The target is an RNA polymerase protein from Bacillales, possibly only one domain of it. Its site is a mostly helical surface where hydrophobic side chains lie among charged ones, and the design facing it is an 80-residue minibinder.

Target sequence: MEKTVMRAIEGNEKAFRQLLYQHEAQMYRMAYIYVQHEQDALDVVQESALKAHQKLTTLQAPAHFTTWLTRIVINTAHDFLRKRGRMTYVDYDDLPEPVHIEEPTQLILADVLRVLSPQEKDVIILRFYYDYTISQTAEMLRLKLGTTKTILYRALQKLRNEMEASE

Starting design: MEEQRELFRTLKRNARRIRRENRGNGSARPKLRELDRLIRETQRRFDRGQEAPELIFEIIFLIVEIEIGQFDLDEAIAAQ

A model of the two together, with the target as the first chain:
Amino acid sequence: MEKTVMRAIEGNEKAFRQLLYQHEAQMYRMAYIYVQHEQDALDVVQESALKAHQKLTTLQAPAHFTTWLTRIVINTAHDFLRKRGRMTYVDYDDLPEPVHIEEPTQLILADVLRVLSPQEKDVIILRFYYDYTISQTAEMLRLKLGTTKTILYRALQKLRNEMEASE
Amino acid sequence: MEEQRELFRTLKRNARRIRRENRGNGSARPKLRELDRLIRETQRRFDRGQEAPELIFEIIFLIVEIEIGQFDLDEAIAAQ
């Protein structure tokens, strides 16, 4: 991967597309956790890919590619949520539910995670989808370690309550 | 099913790290044993082609409880 990342930094478009293909499914899963809507998640992935291409020169070392890309996806998802909250009063509950339409596979774990705030989702995704330690998660999100632990605790309590209610 | 298997793979890596970080921590030992049991049970379910979302969440809860347990102790000491 690092060799391919270096080639992409040097302007090799095929290398950059290869990196995106390798990460596309993970980017989609992450985006869906935030936006809870299939087309919105695809829009976040597309915008993230565009931003990654534009910002590739900001990548300081090839070894940081996955962390760097993860930050772009998280930030893009947050930007998307802020725009959706300001710009539309279309309630997803008011839209007709598709019937007998093939949909992208929904992430069953993402449904349980919808009770979490965006910041709680950030911490859960980094800790468990990306295997960052609590310290690394705090650094990624520019939070104090104690704050990050508190967010994890609140996320845990919300998830436990949700799982008990669905039993 | 692919999501659960990928998340489970990450949770197994988490569990290995948590075991290393709590080597010699006797108060975490019962939770570490339960974590190992849940991982084995989840693996058996996946080997049968079955989903195990409830076991995935139990593993997550337990990992956080082990990590936060040290946090609560540290905060209690700092408050003195």

All structures and binding effects here are computed rather than measured, and they may be mistaken. Swapped residues always belong to the binder, and the partners they contact belong to the target.

## Mutant 1: positions 17, 67 and 74

The swaps are Arg17 to Ala, Glu67 to Gln and Asp74 to Met. Arg17, in helix 1, pairs with Asp131 and touches Thr133, close to the like charge of Arg127. Glu67, in helix 3, forms a salt bridge with Arg127 and rests against Ile134. Asp74, in helix 4, has no lasting partner.

With these swaps, predicted binding appears diminished. The mutant cannot be placed reliably on the target. Losing salt bridges may be the cause, but the swaps cannot be separated.

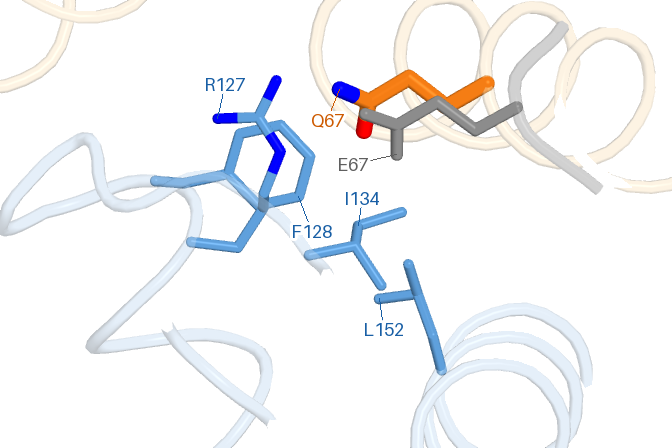
Glu67 to Gln near the target's Arg127, Phe128 and Ile134, with the old side chain gray, the new one orange and target residues blue. These views use one predicted model apiece and draw its polar contacts as dashes; the text counts only contacts that most of the models share.

## Mutant 2: position 67

Glu67 to Ala, on its own, removes the carboxylate paired with Arg127 and the reach to Ile134.

Against the best design so far, still the starting one, predicted binding is worse. No dependable binding mode emerges, which suggests that the glutamate helps anchor the binder, probably through its charge.

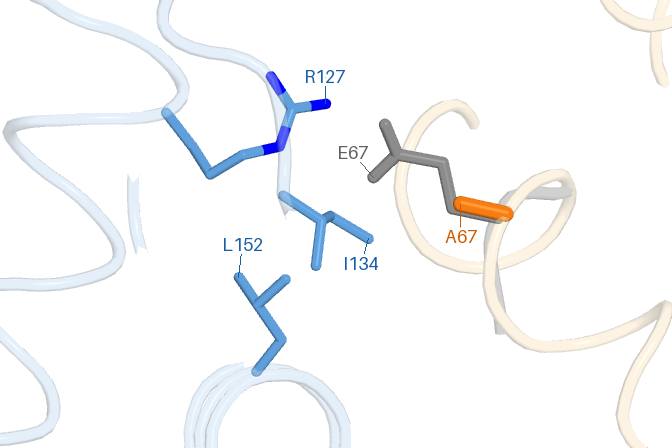
Glu67 to Ala, laid onto the earlier design's pose, near the target's Arg127, Ile134 and Leu152.

## Mutant 3: positions 3, 67 and 71

Glu3 to Pro and Phe71 to Val accompany Glu67 to Gln. Glu3, in helix 1, only grazes Arg29 and Leu109. Phe71, in a loop, leans on Lys149, and Glu67 pairs with Arg127.

This sequence is predicted to bind more loosely, and its placement is uncertain. Glutamine keeps roughly the shape of glutamate without the charge, which may suffice to explain the loss.

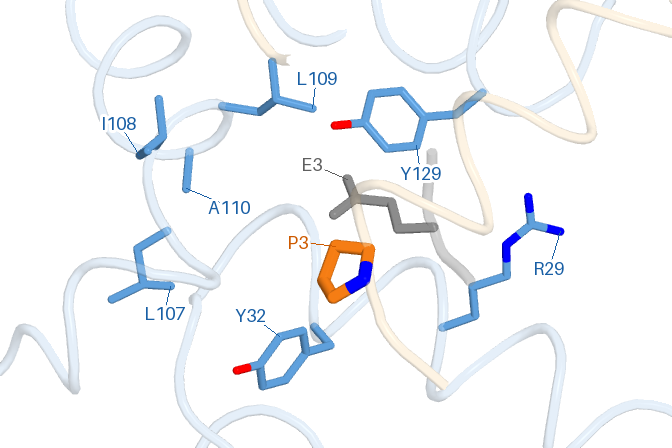
Glu3 to Pro near the target's Arg29, Leu109 and Tyr129.

## Mutant 4: positions 3 and 67

Glu3 to Val changes the light contact with Arg29 and Leu109, while Glu67 to Arg reverses the charge facing Arg127.

The calculations indicate that the pair disfavors complex formation, and no clear pose results. Repulsion from the target's Arg127 is plausible, though lacking the glutamate is the feature shared with the earlier mutants.

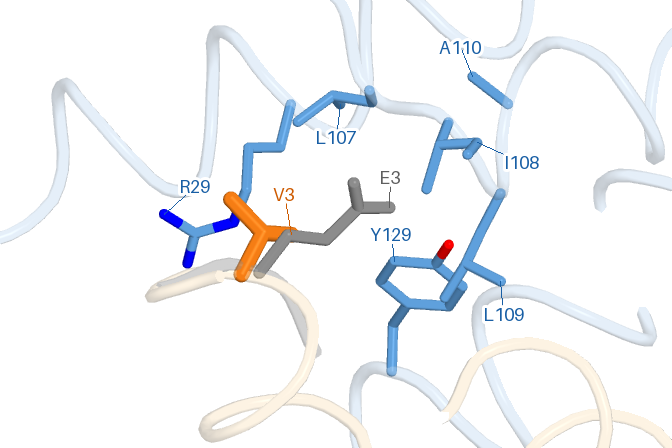
Glu3 to Val, laid onto the earlier design's pose, near the target's Arg29, Leu109 and Tyr129.

## Mutant 5: positions 7, 54 and 60

The swaps are Leu7 to Glu, Glu54 to Ile and Ile60 to Val. Leu7 lies against Phe128 and Tyr129. In helix 3, Ile60 also meets Phe128, and Glu54 brushes Met163.

The modelled complex seems more loosely bound, with no trustworthy arrangement. Adding a charge beside the target's Phe128 while trimming another of its neighbors probably spoils the hydrophobic cover around that ring.

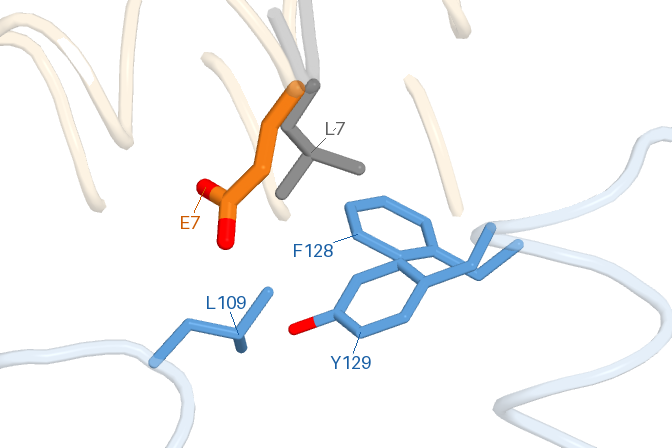
Leu7 to Glu near the target's Leu109, Phe128 and Tyr129.

## Mutant 6: positions 6, 11 and 53

Here Glu6 goes to Asn, Leu11 to Tyr and Pro53 to Lys. Glu6 forms a salt bridge with Arg29, Leu11 touches Phe128, and Pro53, in helix 3, has no consistent contact.

Introducing these swaps is expected to leave binding about the same, so they are not kept. Tyr11 stays against Phe128 and hydrogen-bonds to its backbone, Lys53 reaches Ile108, and Asn6 has no stable partner. The binder shifts, and its Leu7, Arg17 and Phe57 lose the target's Phe128, Thr133 and Val112, respectively. Gains and losses may cancel.

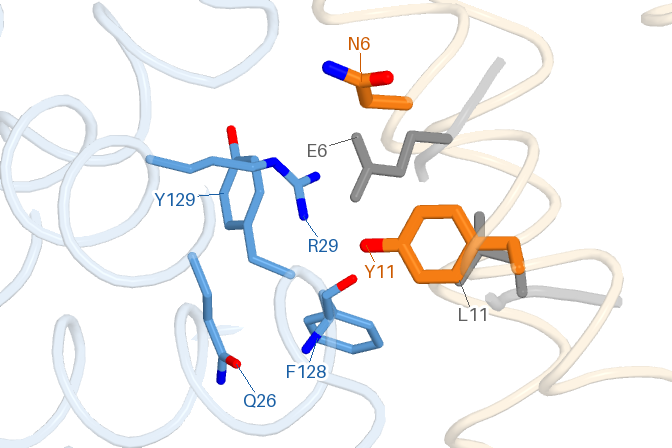
Leu11 to Tyr and Glu6 to Asn near the target's Arg29, Phe128 and Tyr129.

## Mutant 7: positions 14, 17 and 67

Asn14 to Asp and Arg17 to Leu join Glu67 to Gln. Asn14, in helix 1, hydrogen-bonds to Asp131 and Arg127, including the latter's backbone. Arg17 pairs with Asp131, and Glu67 with Arg127.

With these swaps, computed binding appears diminished, and the pose is unresolved. Asp14 could repel the target's Asp131, but the missing Glu67 again offers a sufficient explanation.

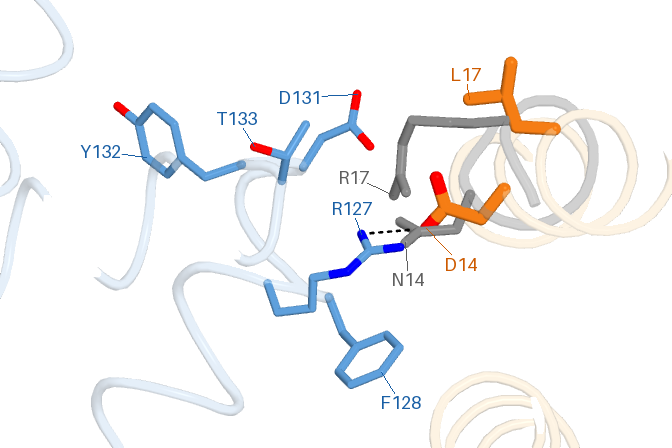
Asn14 to Asp and Arg17 to Leu near the target's Arg127, Asp131 and Thr133.

## Mutant 8: positions 14 and 54

Asn14 to Ser shortens the side chain bonded to Arg127 and Asp131. Glu54 to Arg reverses a charge that scarcely reaches Met163.

Predicted binding is better, and this mutant becomes the best design so far. Ser14 keeps both partners but loses the backbone bond. Arg54 lies along Met163 and Glu167, hydrogen-bonding to the former's backbone and forming a salt bridge with the latter. The binder's Leu73 also gains the target's Tyr153. A long, positive side chain plausibly suits the target's acidic end, although neither swap is tested alone.

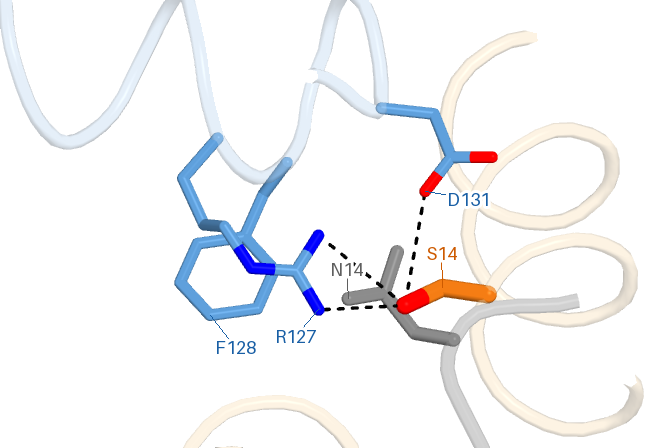
Asn14 to Ser near the target's Arg127, Phe128 and Asp131.

## Mutant 9: positions 4, 6 and 57

The swaps are Gln4 to Phe, Glu6 to Asp and Phe57 to Tyr. Gln4 skims Leu109, and Glu6 touches Arg29. Phe57, in helix 3, sits among Leu109, Val112, Leu159 and Met163.

This sequence is predicted to bind more loosely. Phe4 spreads over Leu107, Ile108 and Leu109, but Asp6 has no regular partner and Tyr57 loses Leu159. A hydroxyl may fit poorly in so hydrophobic a pocket, though the other swaps could contribute.

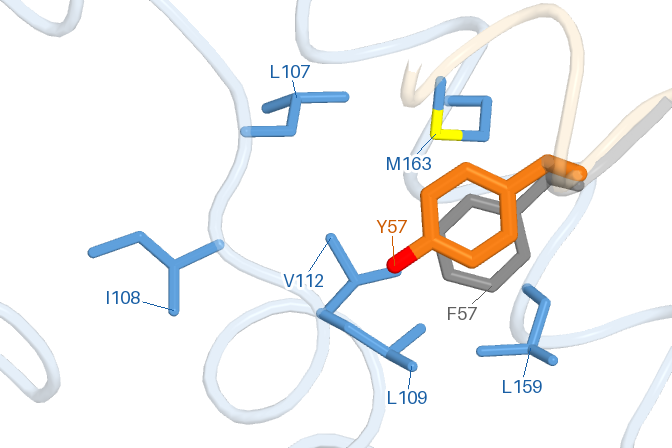
Phe57 to Tyr near the target's Leu109, Val112, Leu159 and Met163.

## Mutant 10: position 61

Phe61 to Tyr adds a hydroxyl to a helix 3 ring that contacts Leu156, Leu159, Arg160 and Met163.

The calculations find the swap roughly neutral toward complex formation, and it is not kept. Tyr61 holds Leu156 and hydrogen-bonds to Arg160, but gives up Leu159 and Met163. The binder's Glu65 loses its salt bridge with that arginine, while its Thr10 gains the target's Tyr129 backbone and Tyr130. The exchange seems to be an even one.

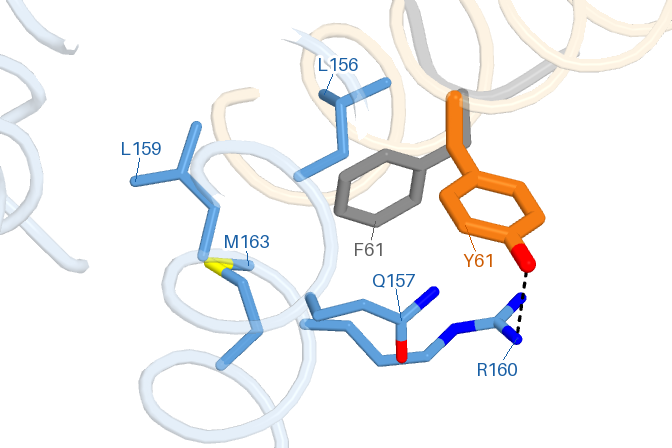
Phe61 to Tyr near the target's Leu156, Leu159, Arg160 and Met163.

## Mutant 11: position 53

Pro53 to Val changes a residue that, in the best design so far, rests on Leu107.

The modelled complex seems far more tightly bound, and the swap is carried forward. Val53 touches both Leu107 and Leu109, while the binder's Glu3 and Phe57 gain the target's Arg29 and Leu113, respectively. A compact, branched side chain probably fits this hydrophobic stretch better than proline, and it may also let helix 3 settle differently.

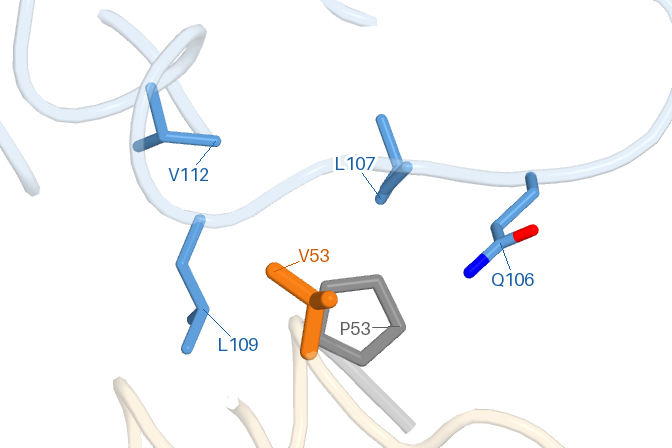
Pro53 to Val near the target's Leu107, Leu109 and Val112.

## Mutant 12: positions 6, 14 and 61

Glu6 goes to Gln, Ser14 to Ile and Phe61 to Leu. Glu6 pairs with Arg29, Ser14 hydrogen-bonds to Arg127 and Asp131, and Phe61 contacts Leu156, Leu159 and Arg160.

Introducing these swaps is expected to raise binding, and all three are kept. Gln6 hydrogen-bonds to Tyr130, Ile14 lies against Phe128 and Asp131, and Leu61 meets Leu156, Arg160 and Met163. As the pose shifts, the binder's Glu3 trades the target's Arg29 for Ile33, Gln36 and Tyr129, and the binder's Gln4 and Leu7 leave the target's Leu109. Extra cover for Phe128 may help, but no single swap can take the credit.

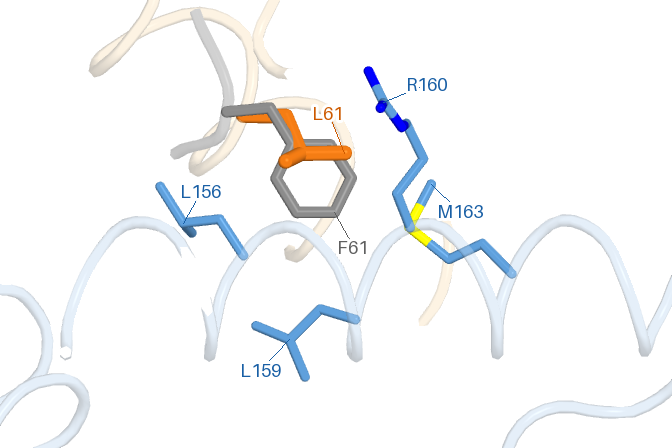
Phe61 to Leu near the target's Leu156, Leu159, Arg160 and Met163.

## Mutant 13: position 53

Val53 to Glu replaces a side chain now nestled against Leu107, Ile108 and Leu109.

With this swap, predicted binding appears greatly diminished, and no convincing pose remains. Burying a carboxylate against these hydrophobic residues is probably costly. Lysine, tolerated in mutant 6 in place of proline, has a longer nonpolar stem that could hold its charge clear.

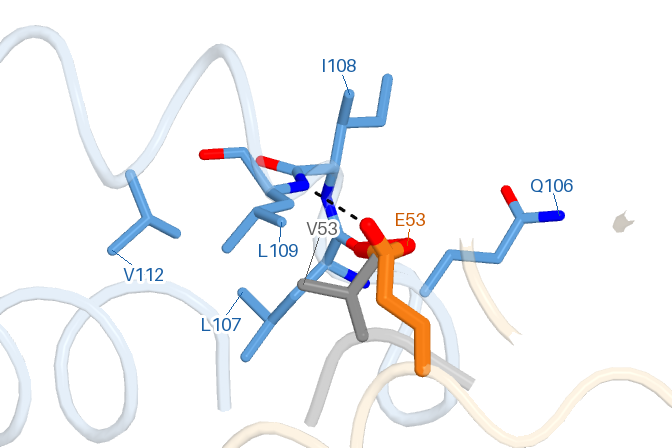
Val53 to Glu near the target's Leu107, Ile108 and Leu109.

## Mutant 14: positions 11, 61 and 77

The swaps are Leu11 to Arg, Leu61 to Phe and Ile77 to Leu. Leu11 touches Phe128, and Leu61 touches Leu156, Arg160 and Met163. Ile77, in helix 4, meets Tyr153 and Gln157.

Against the best design so far, predicted binding is far worse, and the binder finds no reliable position. Earlier designs accommodate Phe61, and the change at 77 is conservative. Suspicion therefore falls on the charge of Arg11 beside the target's Phe128, where uncharged tyrosine is tolerated, but this remains an inference.

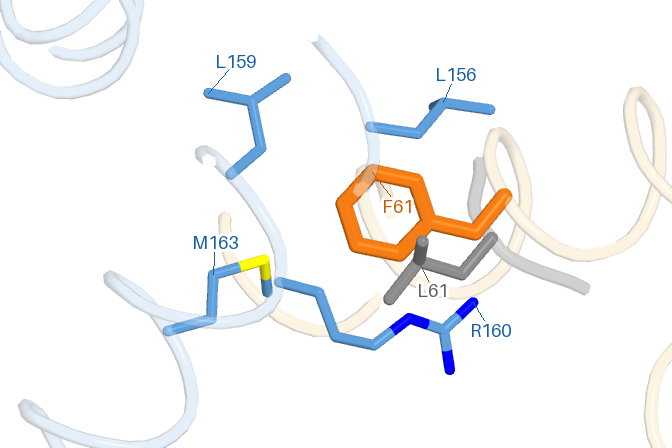
Leu61 to Phe near the target's Leu156, Leu159, Arg160 and Met163.

## Mutant 15: positions 4, 64 and 80

Gln4 goes to Ile, Val64 to Phe and Gln80 to Met. Gln4 has only glancing contact with Leu109. Val64, in helix 3, sits against Phe128 and Leu156. The terminal Gln80 hydrogen-bonds to Thr150 and touches Tyr153.

This sequence is predicted to bind far more loosely. Ile4 still only grazes Leu109, and Met80 touches Thr150 without the hydrogen bond. Phe64 leaves Phe128 and contacts Leu152, Tyr153 and Leu156. The binder's Ile63 picks up the target's Phe128, but its Leu73 loses Leu156 and Arg160, and its Asp74 loses a salt bridge with Arg160. The bulky ring may be wedging helix 4 away.

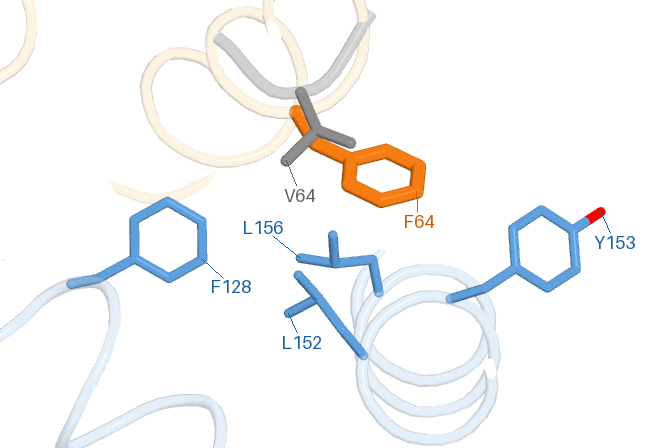
Val64 to Phe near the target's Phe128, Leu152, Tyr153 and Leu156.

## Mutant 16: positions 53 and 54

Val53 to Ile comes with Arg54 to Lys. Val53 contacts Leu107, Ile108 and Leu109. Arg54 touches Leu107, hydrogen-bonds to Ser166 and the Met163 backbone, and pairs with Glu167.

The calculations indicate that the pair strongly disfavors complex formation. Ile53 keeps valine's partners and adds Met163, whereas Lys54 only rests on Met163. The binder's Glu3 also loses the target's Ile33 and Gln36, and its Thr10 loses Phe128. Lysine probably cannot reproduce the spread of bonds from arginine's guanidinium group, although the larger isoleucine may also disturb the fit.

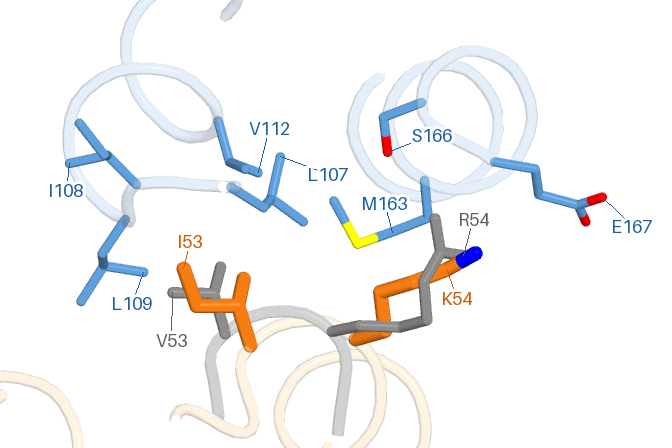
Arg54 to Lys and Val53 to Ile near the target's Leu107, Leu109, Met163, Ser166 and Glu167.

## The resulting design

The best design overall is mutant 12, which differs from the start by Glu6 to Gln, Asn14 to Ile, Pro53 to Val, Glu54 to Arg and Phe61 to Leu. Its predicted binding is far better than the starting design's, and its interface is modelled with confidence.

Final design: MEEQRQLFRTLKRIARRIRRENRGNGSARPKLRELDRLIRETQRRFDRGQEAVRLIFEIILLIVEIEIGQFDLDEAIAAQ

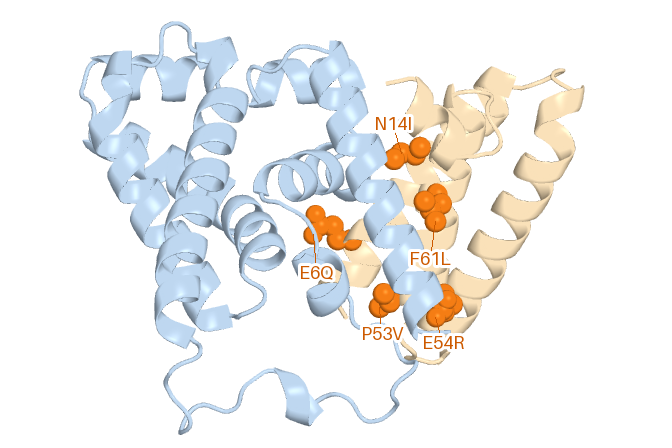
The whole final complex, with the target pale blue, the binder pale orange and the side chains that differ from the start as orange spheres.

## What the target wants

The predictions favor hydrophobic cover around the target's Phe128, supplied by the binder's Leu7, Leu11, Ile14, Ile60 and Val64 along with Thr10. They also favor valine at binder position 53 against the target's Leu107 to Leu109, with Phe57 and Leu61 continuing that nonpolar face toward Met163 and Leu156. In helix 4, the binder's Leu73 and Ile77 lie against the target's Tyr153.

Around this core, the predictions favor glutamate at binder position 67 facing the target's Arg127, and arginine at 54 facing its Met163, Ser166 and Glu167. The binder's Arg13 and Arg17 pair with the target's Asp131, and its Asp74 with Arg160. The starting salt bridge to the target's Arg29 appears dispensable.

The clearest things to avoid, since single swaps show them, are removing Glu67 and placing glutamate at 53. Combined swaps suggest, less firmly, avoiding charges at 7 and 11, tyrosine at 57, a large ring at 64 and lysine in place of Arg54.